Mutating a minibinder against a DUF4142 protein

The target is a DUF4142 domain-containing protein from Pedobacter psychrophilus.

Target sequence: MSFQACEKDVFPTETTSKNELFIRELYSNNRVKILAAEAAIDKSTNADVINFSNELLKFHNELEVEILLLAASKSVFTNKELLNYHRNNINLLYNYPNTEFNKQFVFLIRLSQVEALEILTEADANDIDDDFKLWGLEQLPKIAQKLDEAEILAAKIP

Starting binder: MSEESREEIKRLIAELKEIYSMDVEEQEEILLKGSSPETLAEHRERMDRGEDLFEEVYVILKAAQ

The predicted pose of the binder on its target:
Amino acid sequence: MSFQACEKDVFPTETTSKNELFIRELYSNNRVKILAAEAAIDKSTNADVINFSNELLKFHNELEVEILLLAASKSVFTNKELLNYHRNNINLLYNYPNTEFNKQFVFLIRLSQVEALEILTEADANDIDDDFKLWGLEQLPKIAQKLDEAEILAAKIP
Amino acid sequence: MSEESREEIKRLIAELKEIYSMDVEEQEEILLKGSSPETLAEHRERMDRGEDLFEEVYVILKAAQ
Repeated sequence: MSFQACEKDVFPTETTSKNELFIRELYSNNRVKILAAEAAIDKSTNADVINFSNELLKFHNELEVEILLLAASKSVFTNKELLNYHRNNINLLYNYPNTEFNKQFVFLIRLSQVEALEILTEADANDIDDDFKLWGLEQLPKIAQKLDEAEILAAKIP
Repeated sequence: MSEESREEIKRLIAELKEIYSMDVEEQEEILLKGSSPETLAEHRERMDRGEDLFEEVYVILKAAQ
């Protein structure tokens, strides 16, 4: 039973504003941490990982709400989808055997927080909405704290 | 943070992201092969390189405080 080839569509040239790119990247970055935390709660047997993941889940669920409200406040479109890179990260995480899961989870979280810091600090270079920039500056220390916590956790995982 | 430090962090993050993207073929092999010991060992070596890159990022971030 073969998949029929989709008709090749020529999509209209779509101009994605810098505001939309910022929101899409930040939403997807934030979403991968929610999904990773859910995976850790489901798959890990390490109490430190589970405790960290519950706190991470709470933080990033709240941040998701803020991102969506920020976008709505400026009528910025978001399709609420994972970017392909982030989807691949989650797929890979779920496929690791249990002996590797904790290390891969913490590595992914650290990478995701560093990515978030990059997205937020590049705001000036991207000429995005001033309220997005102000909001992003407020998040920088919170994201940095979560990164520090992930680094501490990483040192505990054998 | 200086412009030079920002550019270096961007480069380091791009390398870290490539480590986690691990080309699509390697990810498919893990899914198809059930994460053989040899495949996992190669992946761990790439993660060890990632740890070196994280250390470089941290040095820059700490200096910017």

All structures and effects on binding here are model predictions, and none has been measured.

Round one is L16Y, at a first-helix leucine that rests against the target's F107. Predicted affinity decreases sharply, and the model cannot place the binder reliably. There may be too little room for a larger, hydroxyl-bearing ring.

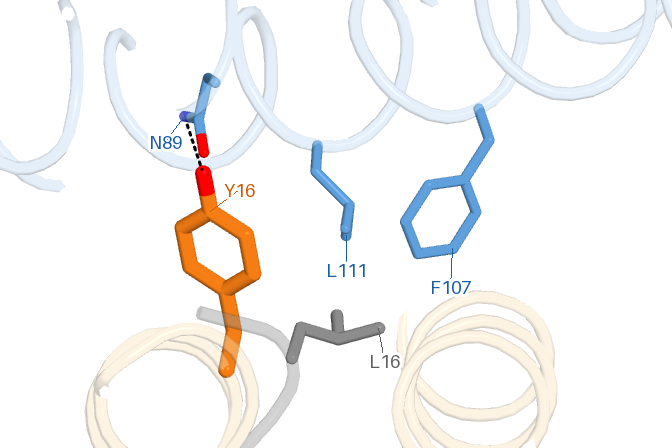
L16Y near the target's F107 and L111, with the old side chain gray, the new one orange and target residues blue. Only one of the repeated predictions is pictured each time, with dashes for its possible hydrogen bonds; the text counts only contacts that most of the models share.

Round two, E51R, replaces a second-helix glutamate that forms a salt bridge with the target's R110. The binder is much less likely to bind, by the model, and no convincing pose emerges. The charge reversal presumably turns attraction into repulsion.

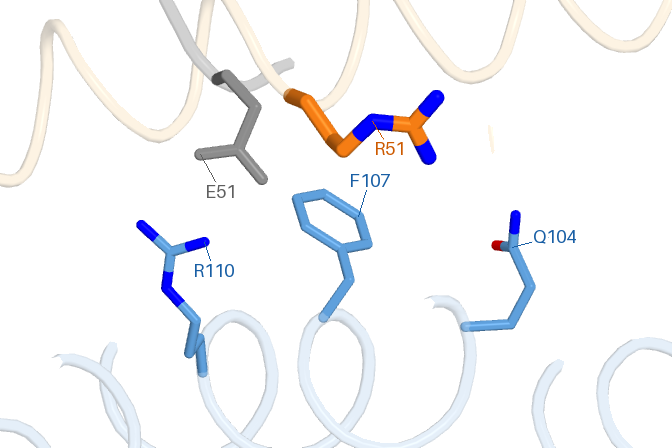
E51R beside the target's F107 and R110.

Next comes R6F, where the binder's arginine only grazes the target's E122. It ranks worse. The ring lies against the target's E118, T121 and E122, while the binder's K10 shifts its packing from E122 to E118. An aromatic probably suits this acidic patch less well than a positive charge.

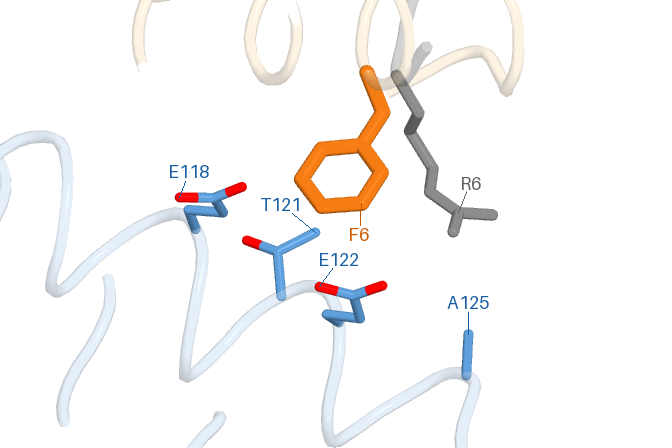
R6F with the target's E118, T121 and E122.

I13K changes a first-helix isoleucine nestled against the target's V114 and E118. The mutation is predicted to be very harmful, leaving no dependable pose. Despite the acid nearby, this site seems to need a nonpolar group covering V114.

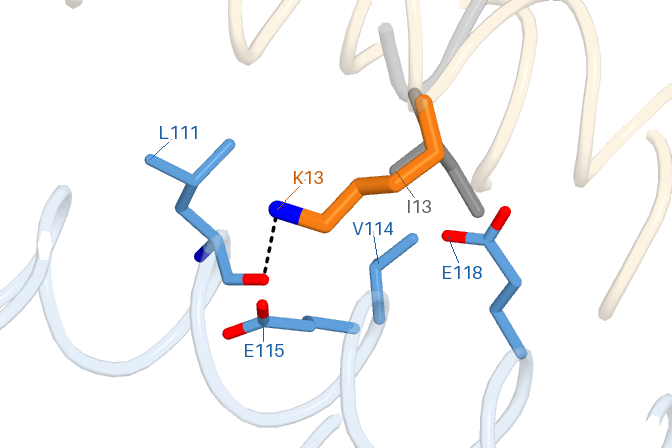
I13K facing the target's V114, E115 and E118.

Y20K replaces a first-helix tyrosine lying across the target's F107, L108 and L111. Predicted affinity increases, and this becomes the baseline. The lysine keeps the F107 and L111 contacts and hydrogen-bonds to the target's Q104. Elsewhere, the binder's R44 loses its salt bridge to the target's E100. Lysine likely fits because its stem covers the hydrophobic patch while its tip reaches a polar partner.

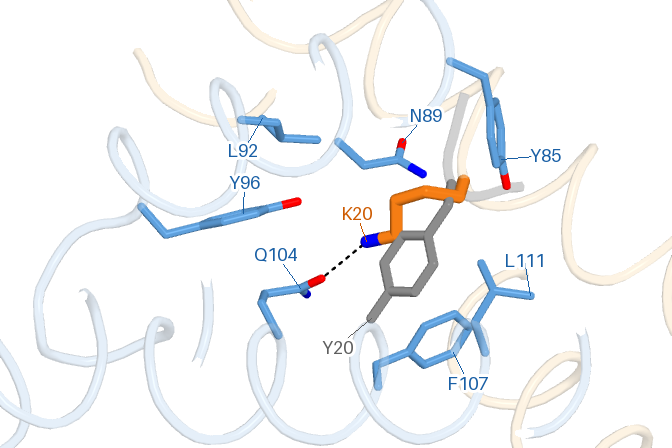
Y20K among the target's Q104, F107 and L111.

Round six, I13L, returns to the isoleucine on the target's V114 and E118. The modelled interaction gets stronger, so the leucine joins K20 in the baseline. It holds both contacts and adds the target's E115, and the binder's F54 now reaches V114, though the binder's K17 and Y58 give up polar links. Leucine stays nonpolar, and its different branching perhaps seats the helix better.

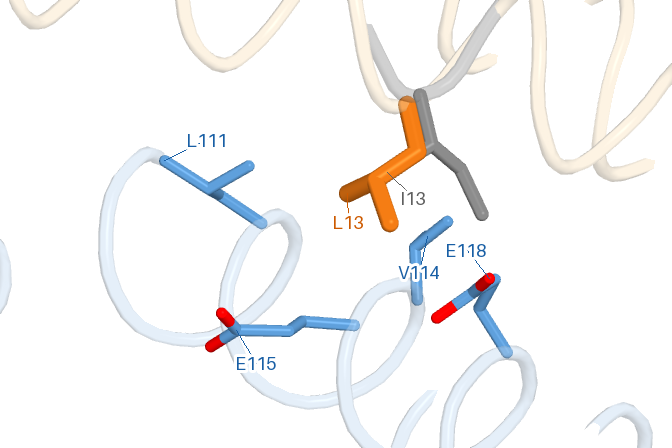
I13L against the target's V114, E115 and E118.

L61F alters a leucine late in the second helix that touches the target's L117. The design ranks far worse. The ring still meets L117, and contacts even appear elsewhere, so they do not explain the decline.

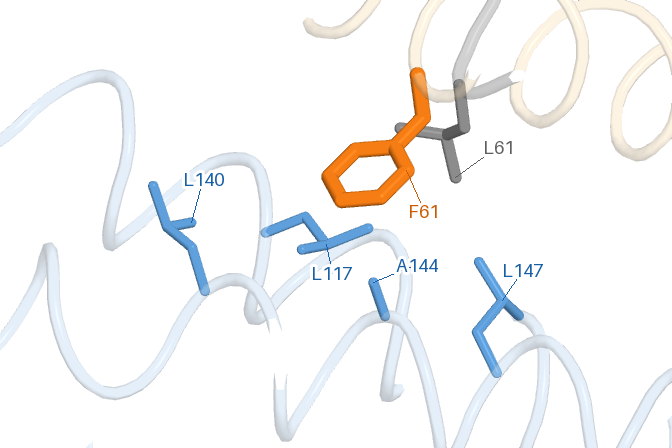
L61F near the target's L117, A144 and L147.

Round eight combines I9M+L16V+D23N in the first helix. All three residues only brush the target: I9 at V114, L16 at F107 and L111, and D23 at L92, Y96 and Q104. Predicted affinity decreases steeply, and the pose becomes uncertain. No single mutation can be blamed, although this is another setback involving the binder's L16.

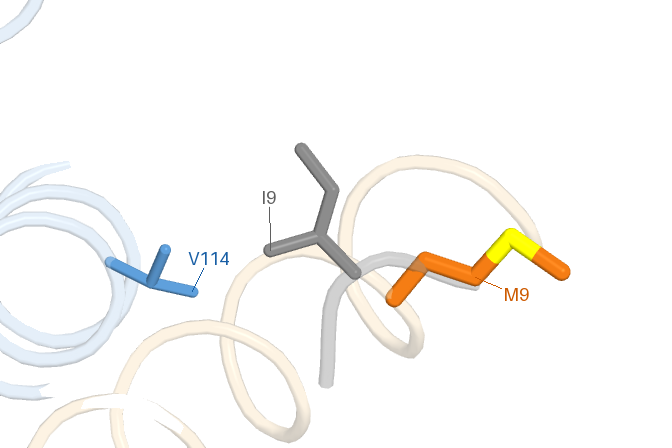
I9M by the target's V114, with the variant laid onto the earlier pose.

In R6K+K17R+M47E, the binder's R6 starts on the target's T121, K17 lies on Y85 and salt-bridges E115, and M47 sits on F107. The set is predicted to be harmless, ranking about level, and the baseline stays. K6 adds a salt bridge to the target's D124, R17 keeps the lysine's contacts, and E47 leaves F107 and just skims Q104. Gains and losses may cancel.

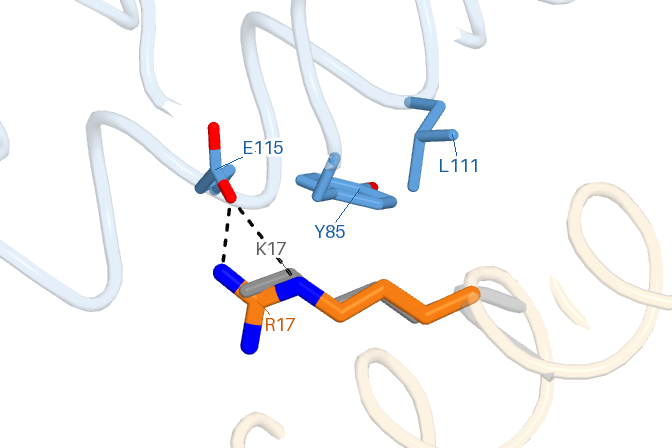
K17R with the target's Y85, L111 and E115.

K10A+E51M+L61I changes the binder's contacts with the target's E118, R110 and L117, respectively. By the model, binding becomes far less likely, with no settled pose. Losing the acid opposite R110 is a plausible cause, given round two, but the other mutations could contribute.

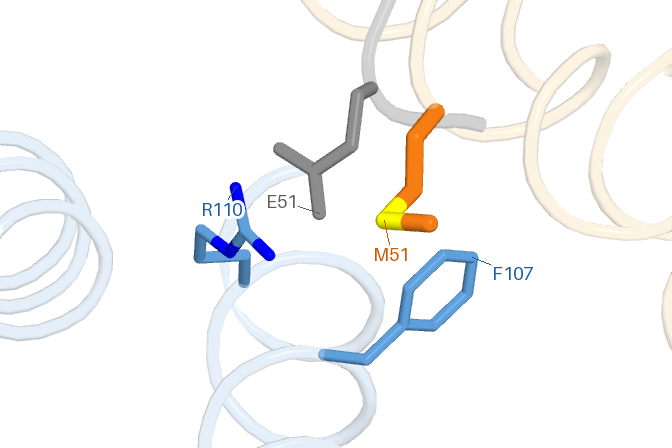
E51M by the target's F107 and R110, with the variant superposed on the earlier pose.

Round eleven is K17P, at the lysine that leans on the target's Y85 and pairs with E115. The modelled interaction gets much weaker, and the binder cannot be placed with confidence. Proline removes the charge and lacks a backbone NH, so it probably disrupts the first helix as well as the salt bridge.

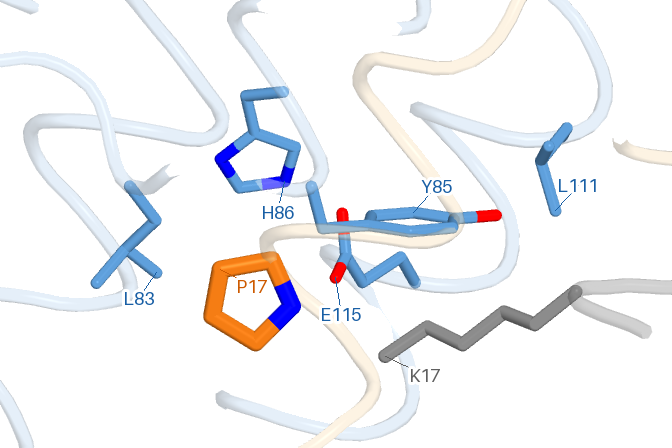
K17P near the target's Y85 and E115, with the variant set onto the earlier pose.

In K10R+L31R+M47Y, the binder's K10 rests on the target's E118, L31 has no consistent partner, and M47 touches F107. Predicted affinity increases, and all three enter the baseline. R10 forms salt bridges with the target's E118 and E122, Y47 spans K103 and F107, and R31 still has no regular contact. The binder's Q27 also gains a hydrogen bond to the target's N95. The paired charges and broader ring are both plausible contributors, but their effects cannot be separated.

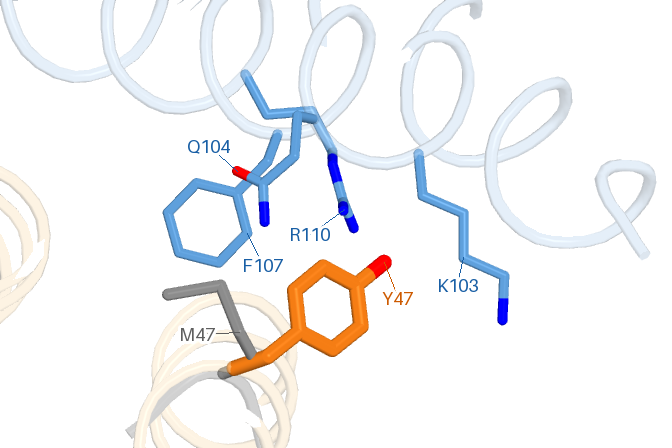
M47Y alongside the target's K103 and F107.

F54Y adds a hydroxyl to the second-helix ring that sits on the target's F107, R110 and L111. It is predicted to be harmful. The tyrosine keeps R110, meets V114 and L147 and hydrogen-bonds to the target's E151, but leaves F107 and L111. The new bond apparently does not repay the lost hydrophobic packing.

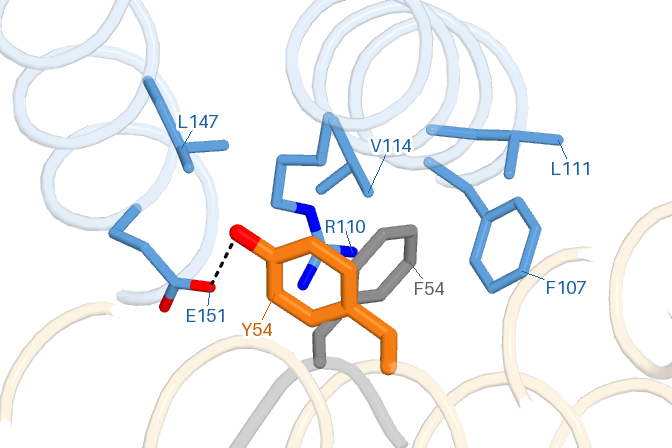
F54Y amid the target's F107, R110, L111 and E151.

Q27M replaces a first-helix glutamine that touches the target's L92 and N95 and hydrogen-bonds to the latter. Predicted affinity is essentially unchanged, and the baseline keeps glutamine. Methionine contacts the target's L92, N95 and Y96, so extra packing may offset the missing hydrogen bond.

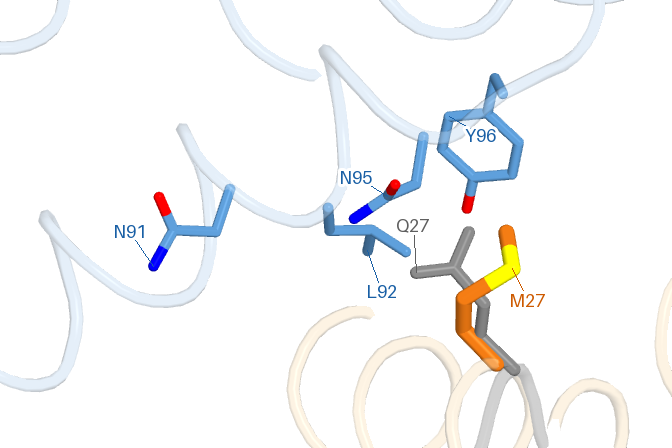
Q27M next to the target's L92, N95 and Y96.

With R6A+E51L+V57S, the binder changes at R6, which skirts the target's T121 and A125, at E51, paired with R110, and at V57, which covers V114. It ranks much worse and has no trustworthy pose. The R110 salt bridge is again a suspect, though a polar serine opposite V114 could also be costly.

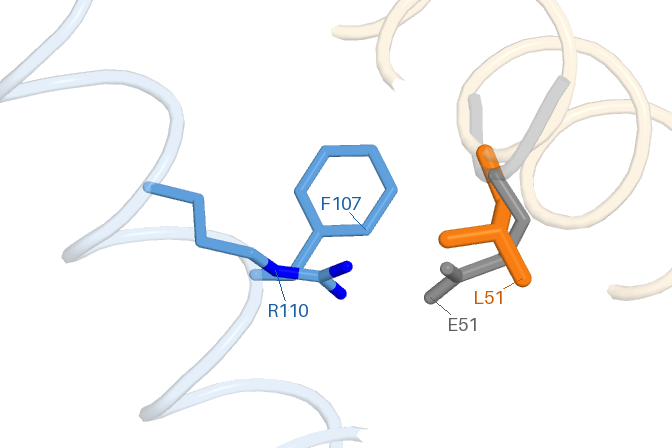
E51L by the target's F107 and R110, with the variant overlaid on the earlier pose.

V24P changes a first-helix valine tucked against the target's N88 and L92. Predicted affinity decreases greatly. The proline makes no lasting target contact, and the binder's Q27 loses its hold on the target's L92 and N95. A distorted helix is the likely reason.

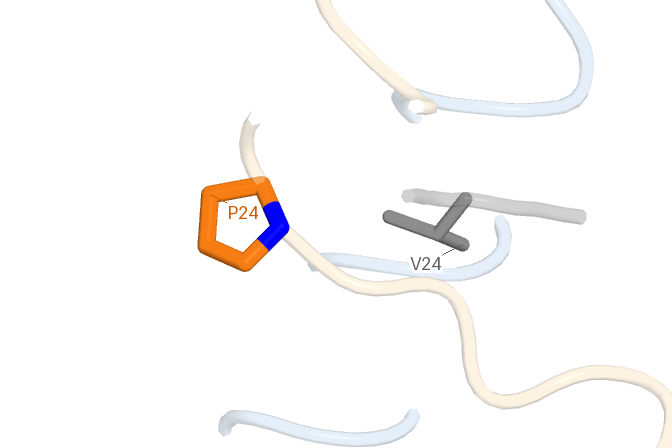
V24P, with the old binder laid onto the new pose and no target residue close enough to draw.

The best design is the baseline from round twelve, carrying K10R+I13L+Y20K+L31R+M47Y. It ranks far better than the start, and its predicted interface is confident.

Final binder: MSEESREEIRRLLAELKEIKSMDVEEQEEIRLKGSSPETLAEHRERYDRGEDLFEEVYVILKAAQ

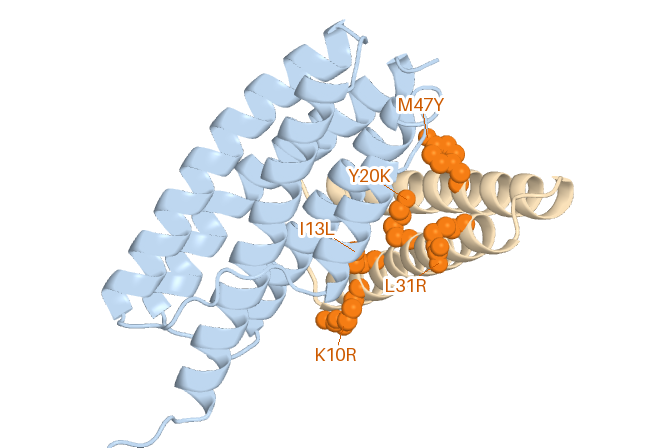
The final complex, with the target pale blue, the binder pale orange and the changed side chains as orange spheres.

The predictions favor a binder that covers the target's F107, L111, V114 and L117 with closely fitted nonpolar groups: L13, L16, F54, V57 and L61, with Y47 on F107 as well. Binder position 20 does better with lysine than tyrosine, likely by combining packing with a hydrogen bond to the target's Q104. Further along, the binder's V24 and Q27 cover the target's L92, and methionine serves about equally at 27.

Around this core, the model favors complementary charges. The binder's R10 meets the target's E118 and E122, K17 meets E115, K62 meets D148, and E51 meets R110; every variant lacking E51 ranks far worse. The changes to avoid in the binder, by these predictions, are lysine at 13, aromatic rings at 6, 16 or 61, a hydroxyl on F54, and proline at 17 or 24.